Substitutions in a nanobody directed at a MarR-family regulator

The target was a MarR-family DNA-binding transcriptional regulator from Pseudomonadota.

Target sequence: MTDQSTCTEDLNDLPEADERLARLVRLAARGFNRSLQMRLATQNVTFGQWIFFRILWQEDGLSQRELSDRAHLTEPTAHSALTKMEELGYIVRRNIEGNRRRQHAFLTERGWQLRGLLEPLAIEANEVAVEGLTKDEQINLKRSLAKMIRNLEQDEKDAVRRGIRVPPTKGMGV

Starting nanobody, numbered sequentially rather than by an antibody scheme: DVQLQESGGGLVQAGGSLRLSCAASGSSSLGFNSGWWRQAPGKEREFVARIVFETDIRLADSVKGRFTISIDSAENTLALQMNRLKPEDTAVYYCFAIQSELYWGQGTQVTVSS

Predicted starting complex, target first:
Amino acid sequence: MTDQSTCTEDLNDLPEADERLARLVRLAARGFNRSLQMRLATQNVTFGQWIFFRILWQEDGLSQRELSDRAHLTEPTAHSALTKMEELGYIVRRNIEGNRRRQHAFLTERGWQLRGLLEPLAIEANEVAVEGLTKDEQINLKRSLAKMIRNLEQDEKDAVRRGIRVPPTKGMGV
Amino acid sequence: DVQLQESGGGLVQAGGSLRLSCAASGSSSLGFNSGWWRQAPGKEREFVARIVFETDIRLADSVKGRFTISIDSAENTLALQMNRLKPEDTAVYYCFAIQSELYWGQGTQVTVSS
Repeated sequence: MTDQSTCTEDLNDLPEADERLARLVRLAARGFNRSLQMRLATQNVTFGQWIFFRILWQEDGLSQRELSDRAHLTEPTAHSALTKMEELGYIVRRNIEGNRRRQHAFLTERGWQLRGLLEPLAIEANEVAVEGLTKDEQINLKRSLAKMIRNLEQDEKDAVRRGIRVPPTKGMGV
Repeated sequence: DVQLQESGGGLVQAGGSLRLSCAASGSSSLGFNSGWWRQAPGKEREFVARIVFETDIRLADSVKGRFTISIDSAENTLALQMNRLKPEDTAVYYCFAIQSELYWGQGTQVTVSS
């Protein structure tokens, strides 16, 4: 185990010192996703299914379009994943009267019960990633990331105002 | 097969209160996941409240602080206490329960006069 609080605190001596922050963020995000995927696999749950579980545990009864939007996936990709989840008994999809062609997804009891198994795995993955960081370091990191997110959101708004084409947000779920 | 029967709807003045009840018949319990949606004239049905495992409650933002959901597992009934009612709360209120399937009641009319 590397002691990161002593000999390695000088960023200039680390290979990461030459990387742009954007690349470091992408590498960390990949690592988080892989750590979670490893743990989810022990429960035969894919990362794609995990994305929908997170959303539905907060608010089930969402339409497929609402789910695809919140998951940042295309509607065909969301449809495919939801179909598999229904086959496995995690959700049911039903029309609600007054919404003729829109199906809404609801968790089954089995889908709700998985929360108790899966959320701890996500917590573990996060805890592994932040090992060696103090609570203050974690708080400051969250603040920095939140500011970067707001700056990039503003950049996108400015681009739209200036007539620059902005790519769609669909592609990778969060 | 589960059948849901709502009761307690009616006409009430703005600022008033109503308590809706939903009784389940058949072999099913309301305790897993049950709640209320509502439909105003000319609008789609919208979520109002639900309770999961008798303790995990979610309310729509528009009714938070005014509505309370509860379940009596022994009587197999679900209640929605609606306080400080507004004309915007006028709708048909539908009880739902989820088990292997999604079940709906027939609805009960709530009308809030100004």

All structures and changes in binding were computed, and none was measured.

1. The E101D/L102I variant had higher predicted affinity than the starting design and became the template. In CDR3, the shorter Asp101 kept the salt bridge to target Arg94, while Ile102 lay against target Arg94 and Phe106, as leucine had. Framework Glu44 and Arg45 gained contacts with the target loop bearing Glu97 and Asn99. This suggested a closer fit, although neither substitution could be credited alone.

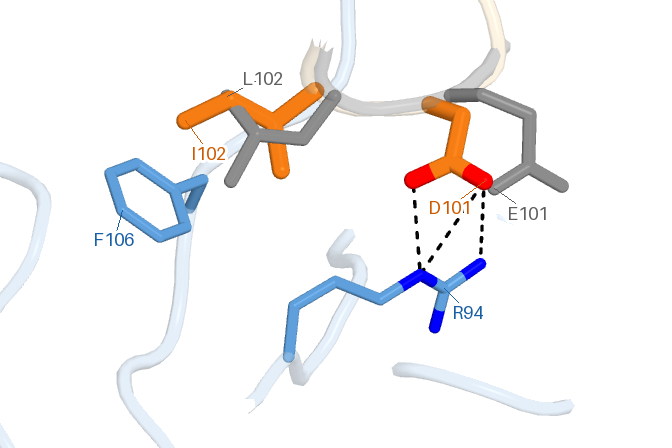
E101D/L102I beside target Arg94 and Phe106, with old side chains gray, new ones orange and target residues blue. The close-ups each come from a single predicted structure, whose polar contacts are dashed; the text goes by what most predictions agree on, which may be fewer bonds.

2. With R50G/F53Y/S100F/D101E, computed binding went down sharply, and the complex could not be modelled reliably. In the template, CDR2 Arg50 and Phe53 had both rested on target Trp112, while CDR3 Ser100 only grazed target Val92. Removing the arginine side chain or crowding position 100 may have disrupted the fit.

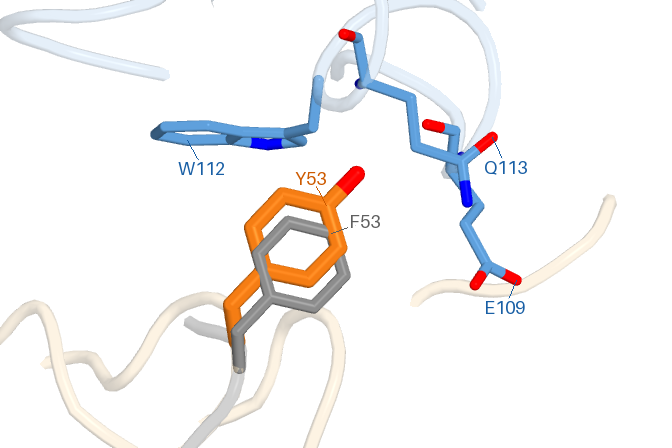
F53Y laid onto the template's pose, near target Glu109, Trp112 and Gln113.

3. V52A/F53W/R58G/S100T scored far below the template, with no dependable binding mode. The CDR2 substitutions shrank one neighbour of target Trp112, enlarged another and removed the arginine that had paired with target Glu59. Their effects could not be separated from that of Thr100 in CDR3.

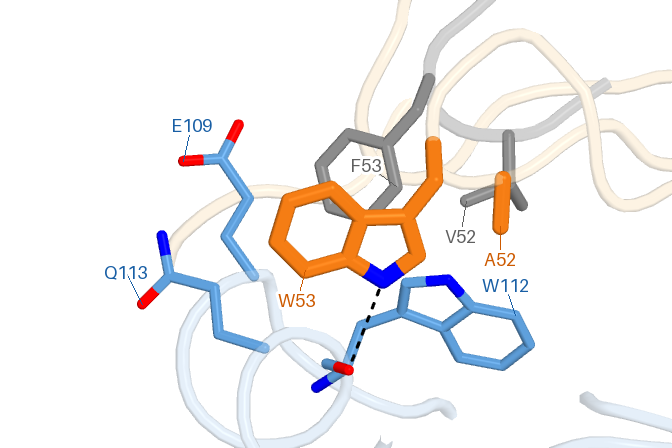
V52A/F53W with target Glu109, Trp112 and Gln113.

4. I98A alone gave a much poorer predicted binder. CDR3 Ile98 had packed against Phe106 on a target strand, whereas alanine only brushed target Leu107. New contacts formed elsewhere, but the framework lost its hold on target Asn99. In this template, the rearrangement apparently did not compensate for the missing hydrophobic packing.

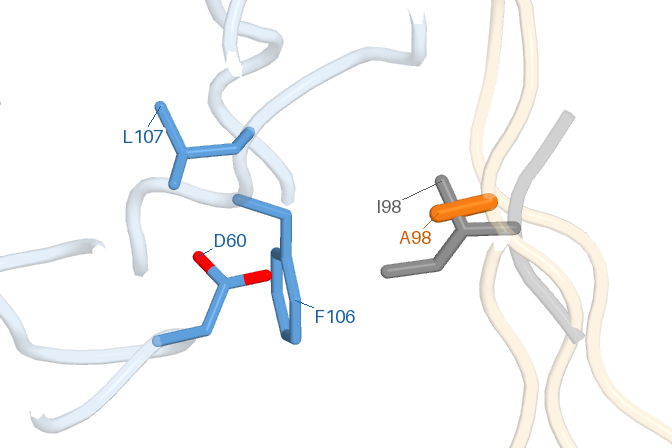
I98A with target Asp60, Phe106 and Leu107.

5. For F32Y/V52M/R58H/S100M, predicted affinity was far lower, and the nanobody's placement was uncertain. CDR1 Phe32 had covered target Thr108, Glu109 and Trp112, the last shared with CDR2 Val52. Larger side chains may have fitted poorly there, and a mostly neutral histidine would be unlikely to preserve the salt bridge to target Glu59.

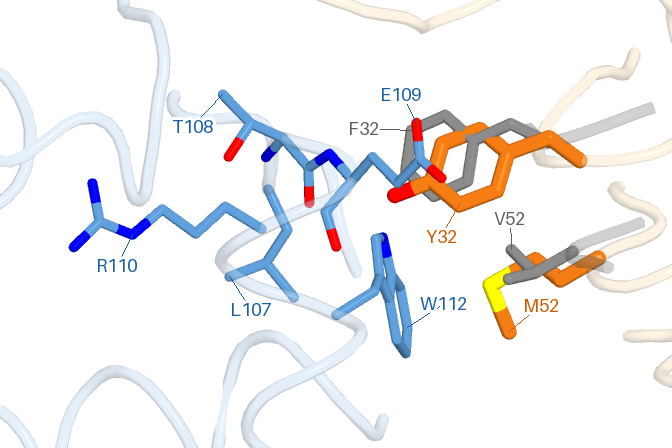
F32Y/V52M near target Thr108, Glu109 and Trp112.

6. The CDR2 pair F53M/D56I also scored far below the template and yielded no trustworthy complex. Methionine replaced an aromatic ring that had lain on target Glu109 and Trp112, and isoleucine removed the acidic partner of target Arg115. Either loss could have loosened the modelled grip on this target helix.

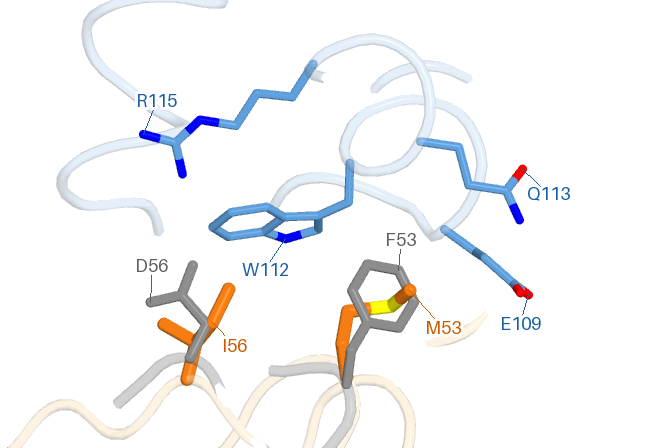
F53M/D56I near target Glu109, Trp112 and Arg115.

7. Q99R made computed binding go up and was carried forward. Neither glutamine nor arginine at this CDR3 position made a persistent contact with the target, and binder Asn33 lost its hydrogen bond to target Asp60. The contacts therefore did not explain the gain.

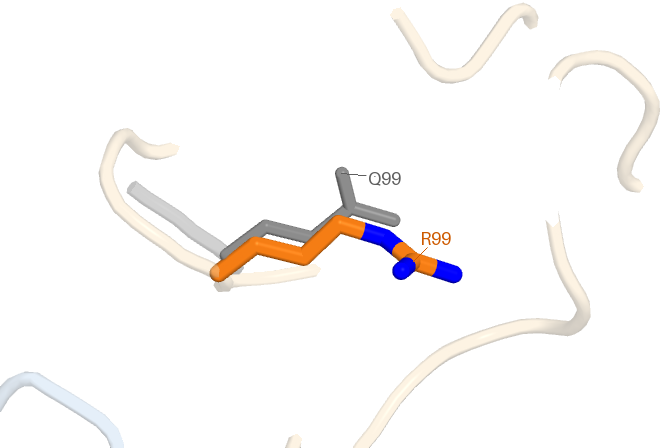
Q99R, with no target residue close enough to be drawn.

8. R50V produced a far poorer predicted binder, for which no reliable structure emerged. CDR2 Arg50 had lain against target Trp112. A long cationic side chain is well suited to an indole ring, and the short, branched valine probably could not reproduce that contact.

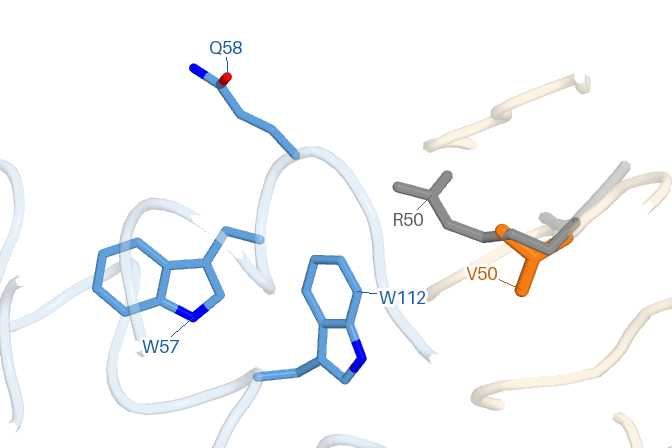
R50V with target Trp57, Gln58 and Trp112.

9. N33P/E54G/R58K/I98A scored above the template and replaced it. In CDR1, Asn33 had only skimmed target Asp60 and Trp112, whereas Pro33 settled against target Glu109 and Trp112. Binder position 98 exchanged target Phe106 for Thr108, and framework Trp37 gained target Asp60 and Gly61, while binder Phe32 and Phe53 gave up some packing. In CDR2, Lys58 kept a hydrogen bond to the backbone of target Gln58 but lost the salt bridge to Glu59, and position 54 still had no lasting contact. Since I98A had been harmful alone, its effect appeared to depend on the surrounding sequence, perhaps on the proline or the inherited Arg99.

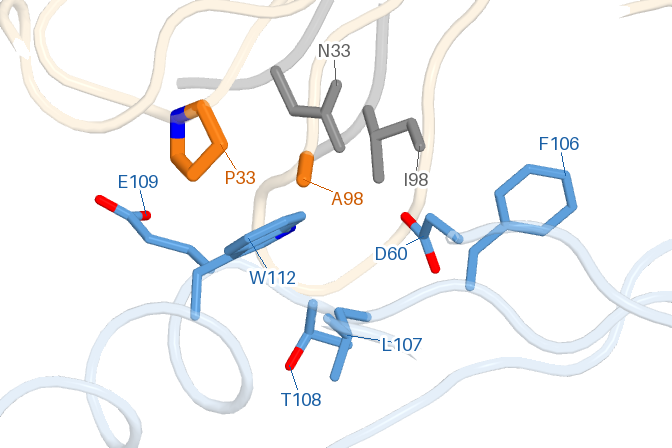
N33P/I98A near target Asp60, Phe106, Thr108, Glu109 and Trp112.

10. With R50P, predicted affinity was much lower, and no convincing complex was obtained. Binder Arg50 had packed against target Trp112 and hydrogen-bonded to the backbone of target Trp57. These contacts seemingly outweighed any repulsion from nearby target Arg115. Proline lacked the same reach and hydrogen-bond donors, and may also have distorted CDR2.

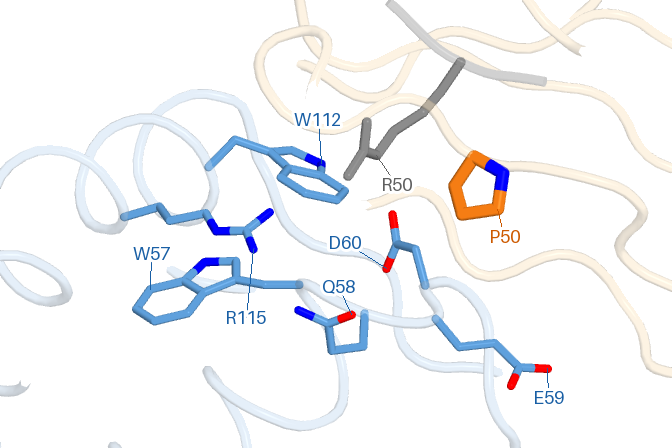
R50P near target Trp57, Trp112 and Arg115.

11. P33Y/G54E/D101E/I102L sent computed binding steeply down. Binder Tyr33 kept target Trp112 and hydrogen-bonded to target Asp60, but lost the proline's contact with Glu109. In CDR3, Glu101 still paired with target Arg94, whereas Leu102 retained only target Phe106, giving up Val92 and Arg94. Binder Glu54 found no stable partner, and Ala98 parted from target Thr108. The new hydrogen bond apparently could not offset the lost packing.

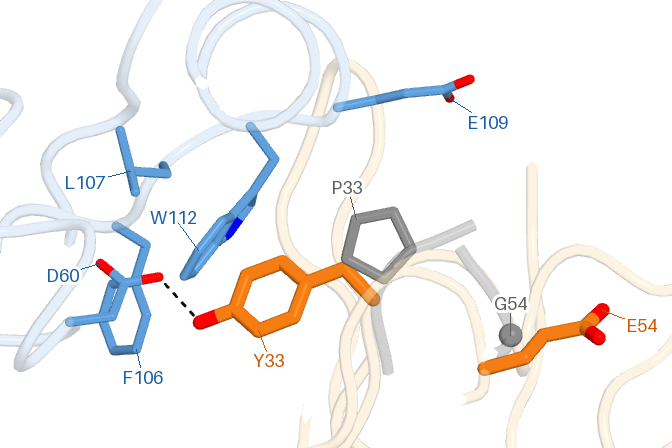
P33Y/G54E with target Asp60, Glu109 and Trp112.

12. S28T left predicted affinity essentially unchanged, and the template was retained. Neither serine nor threonine at this CDR1 position engaged the target consistently, so the extra methyl group presumably had little to act on.

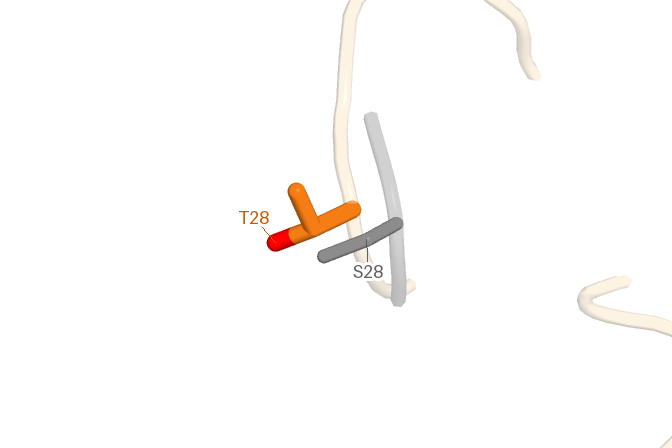
S28T, with no target residue near enough to be shown.

13. P33N/A98V/R99Q/I102L was a much poorer predicted binder. By this stage the template's Arg99 had formed a salt bridge with target Glu109, and glutamine preserved only their backbone hydrogen bond. Binder Asn33 traded packing against Glu109 for hydrogen bonds to target Asp60 and the Leu107 backbone. Binder Val98 reached target Phe106, but framework Trp104 lost it, and Leu102 no longer met target Val92. The lost charge pair and packing may both have contributed.

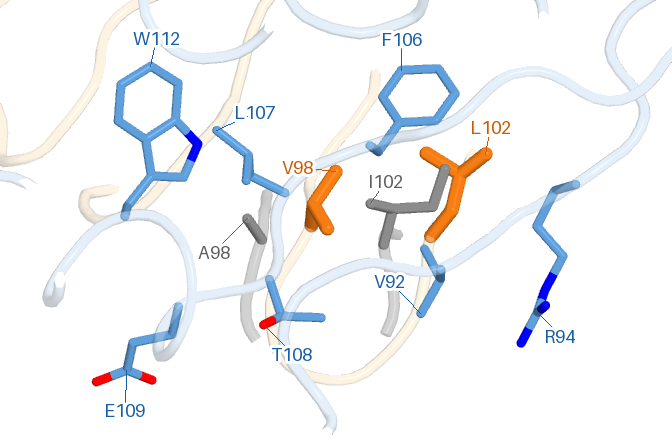
A98V/I102L near target Val92, Arg94, Phe106 and Thr108.

14. P33A/A98G scored far below the template and could not be placed on the target with confidence. Both substitutions trimmed binder side chains that had met target Thr108, Glu109 or Trp112. Both also allowed more backbone freedom, so reduced packing and more mobile loops were plausible causes.

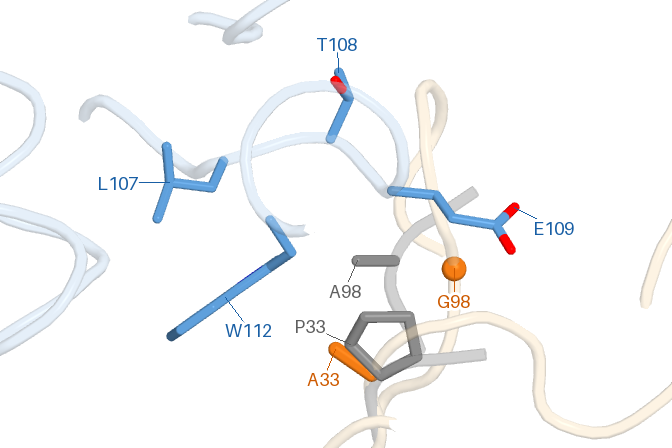
P33A/A98G laid onto the template's pose, near target Thr108, Glu109 and Trp112.

15. After P33V/R50T, computed binding went down markedly, and the nanobody shifted on the target. Binder Val33 kept target Trp112 but not Glu109, while Thr50 maintained none of the arginine's contacts. CDR3 also lost its packing against target Thr108 and Val92 and its salt bridge to Glu109. The result was consistent with a need for Arg50, although the valine may have shared responsibility.

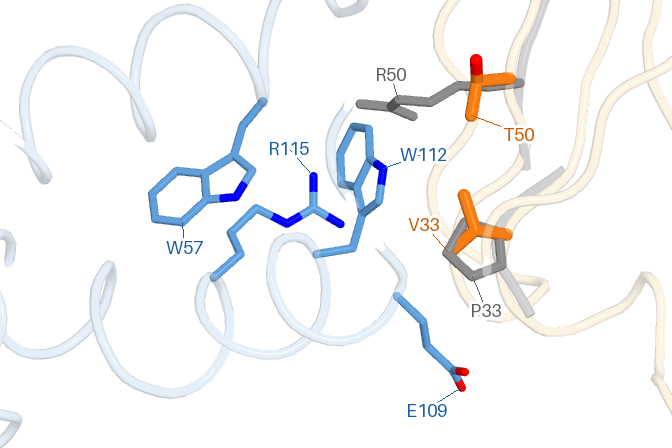
P33V/R50T with target Trp57, Glu109, Trp112 and Arg115.

16. The CDR3 pair R99G/I102E had far lower predicted affinity and no well-defined binding mode. Glycine removed the side chain that had paired with target Glu109. Glutamate introduced a charge where isoleucine had met the hydrophobic target residues Val92 and Phe106, probably an unfavourable exchange even with target Arg94 nearby.

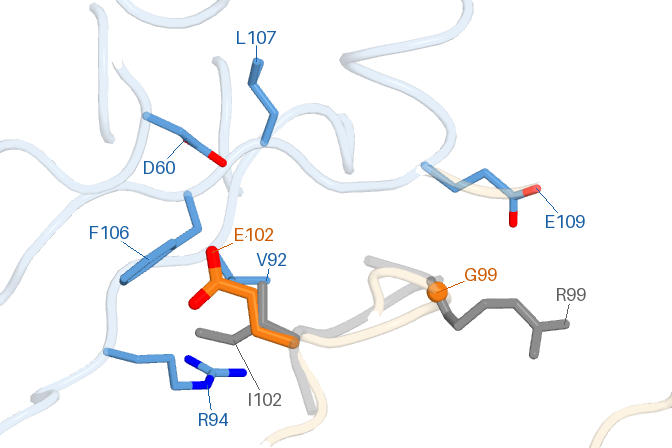
R99G/I102E laid onto the template's pose, near target Val92, Arg94, Phe106 and Glu109.

The best design overall was variant 9, which carried N33P/E54G/R58K/I98A/Q99R/E101D/L102I relative to the starting nanobody. It was a far better predicted binder than that design, and its interface was modelled with confidence.

Final sequence: DVQLQESGGGLVQAGGSLRLSCAASGSSSLGFPSGWWRQAPGKEREFVARIVFGTDIKLADSVKGRFTISIDSAENTLALQMNRLKPEDTAVYYCFAARSDIYWGQGTQVTVSS

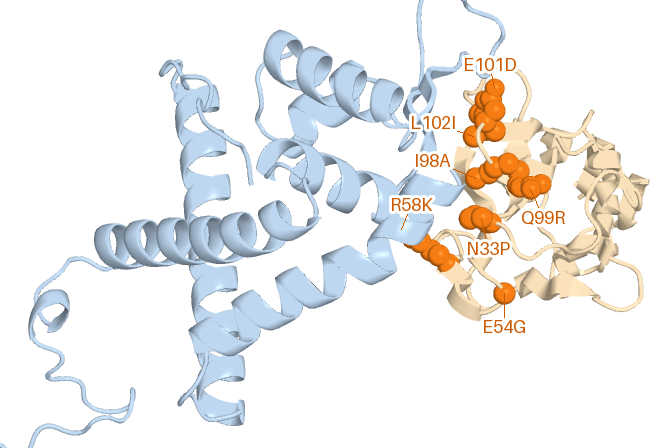
The final complex, with the target pale blue, the nanobody pale orange and side chains that differ from the start as orange spheres.

Taken together, the predictions favoured a binder that surrounded target Trp112 with a compact proline at position 33, a long arginine at 50, and hydrophobic Val52 and Phe53. On the target strands, they favoured a branched hydrophobic residue at binder position 102 against Val92, Arg94 and Phe106, with framework Trp37 and Trp104 also covering Phe106. Complementary charges completed the interface: binder Asp56, Asp101 and Glu44 paired with target Arg115, Arg94 and Arg102, respectively, and binder Arg99 with target Glu109. Alanine at binder position 98 was favoured only in the company of other substitutions.

The clearest change to avoid was replacement of binder Arg50, as every variant lacking it had far lower predicted affinity. The predictions also disfavoured variants that replaced Pro33, put glycine at 98 or 99, or placed a charge at 102, although that evidence came only from combined substitutions.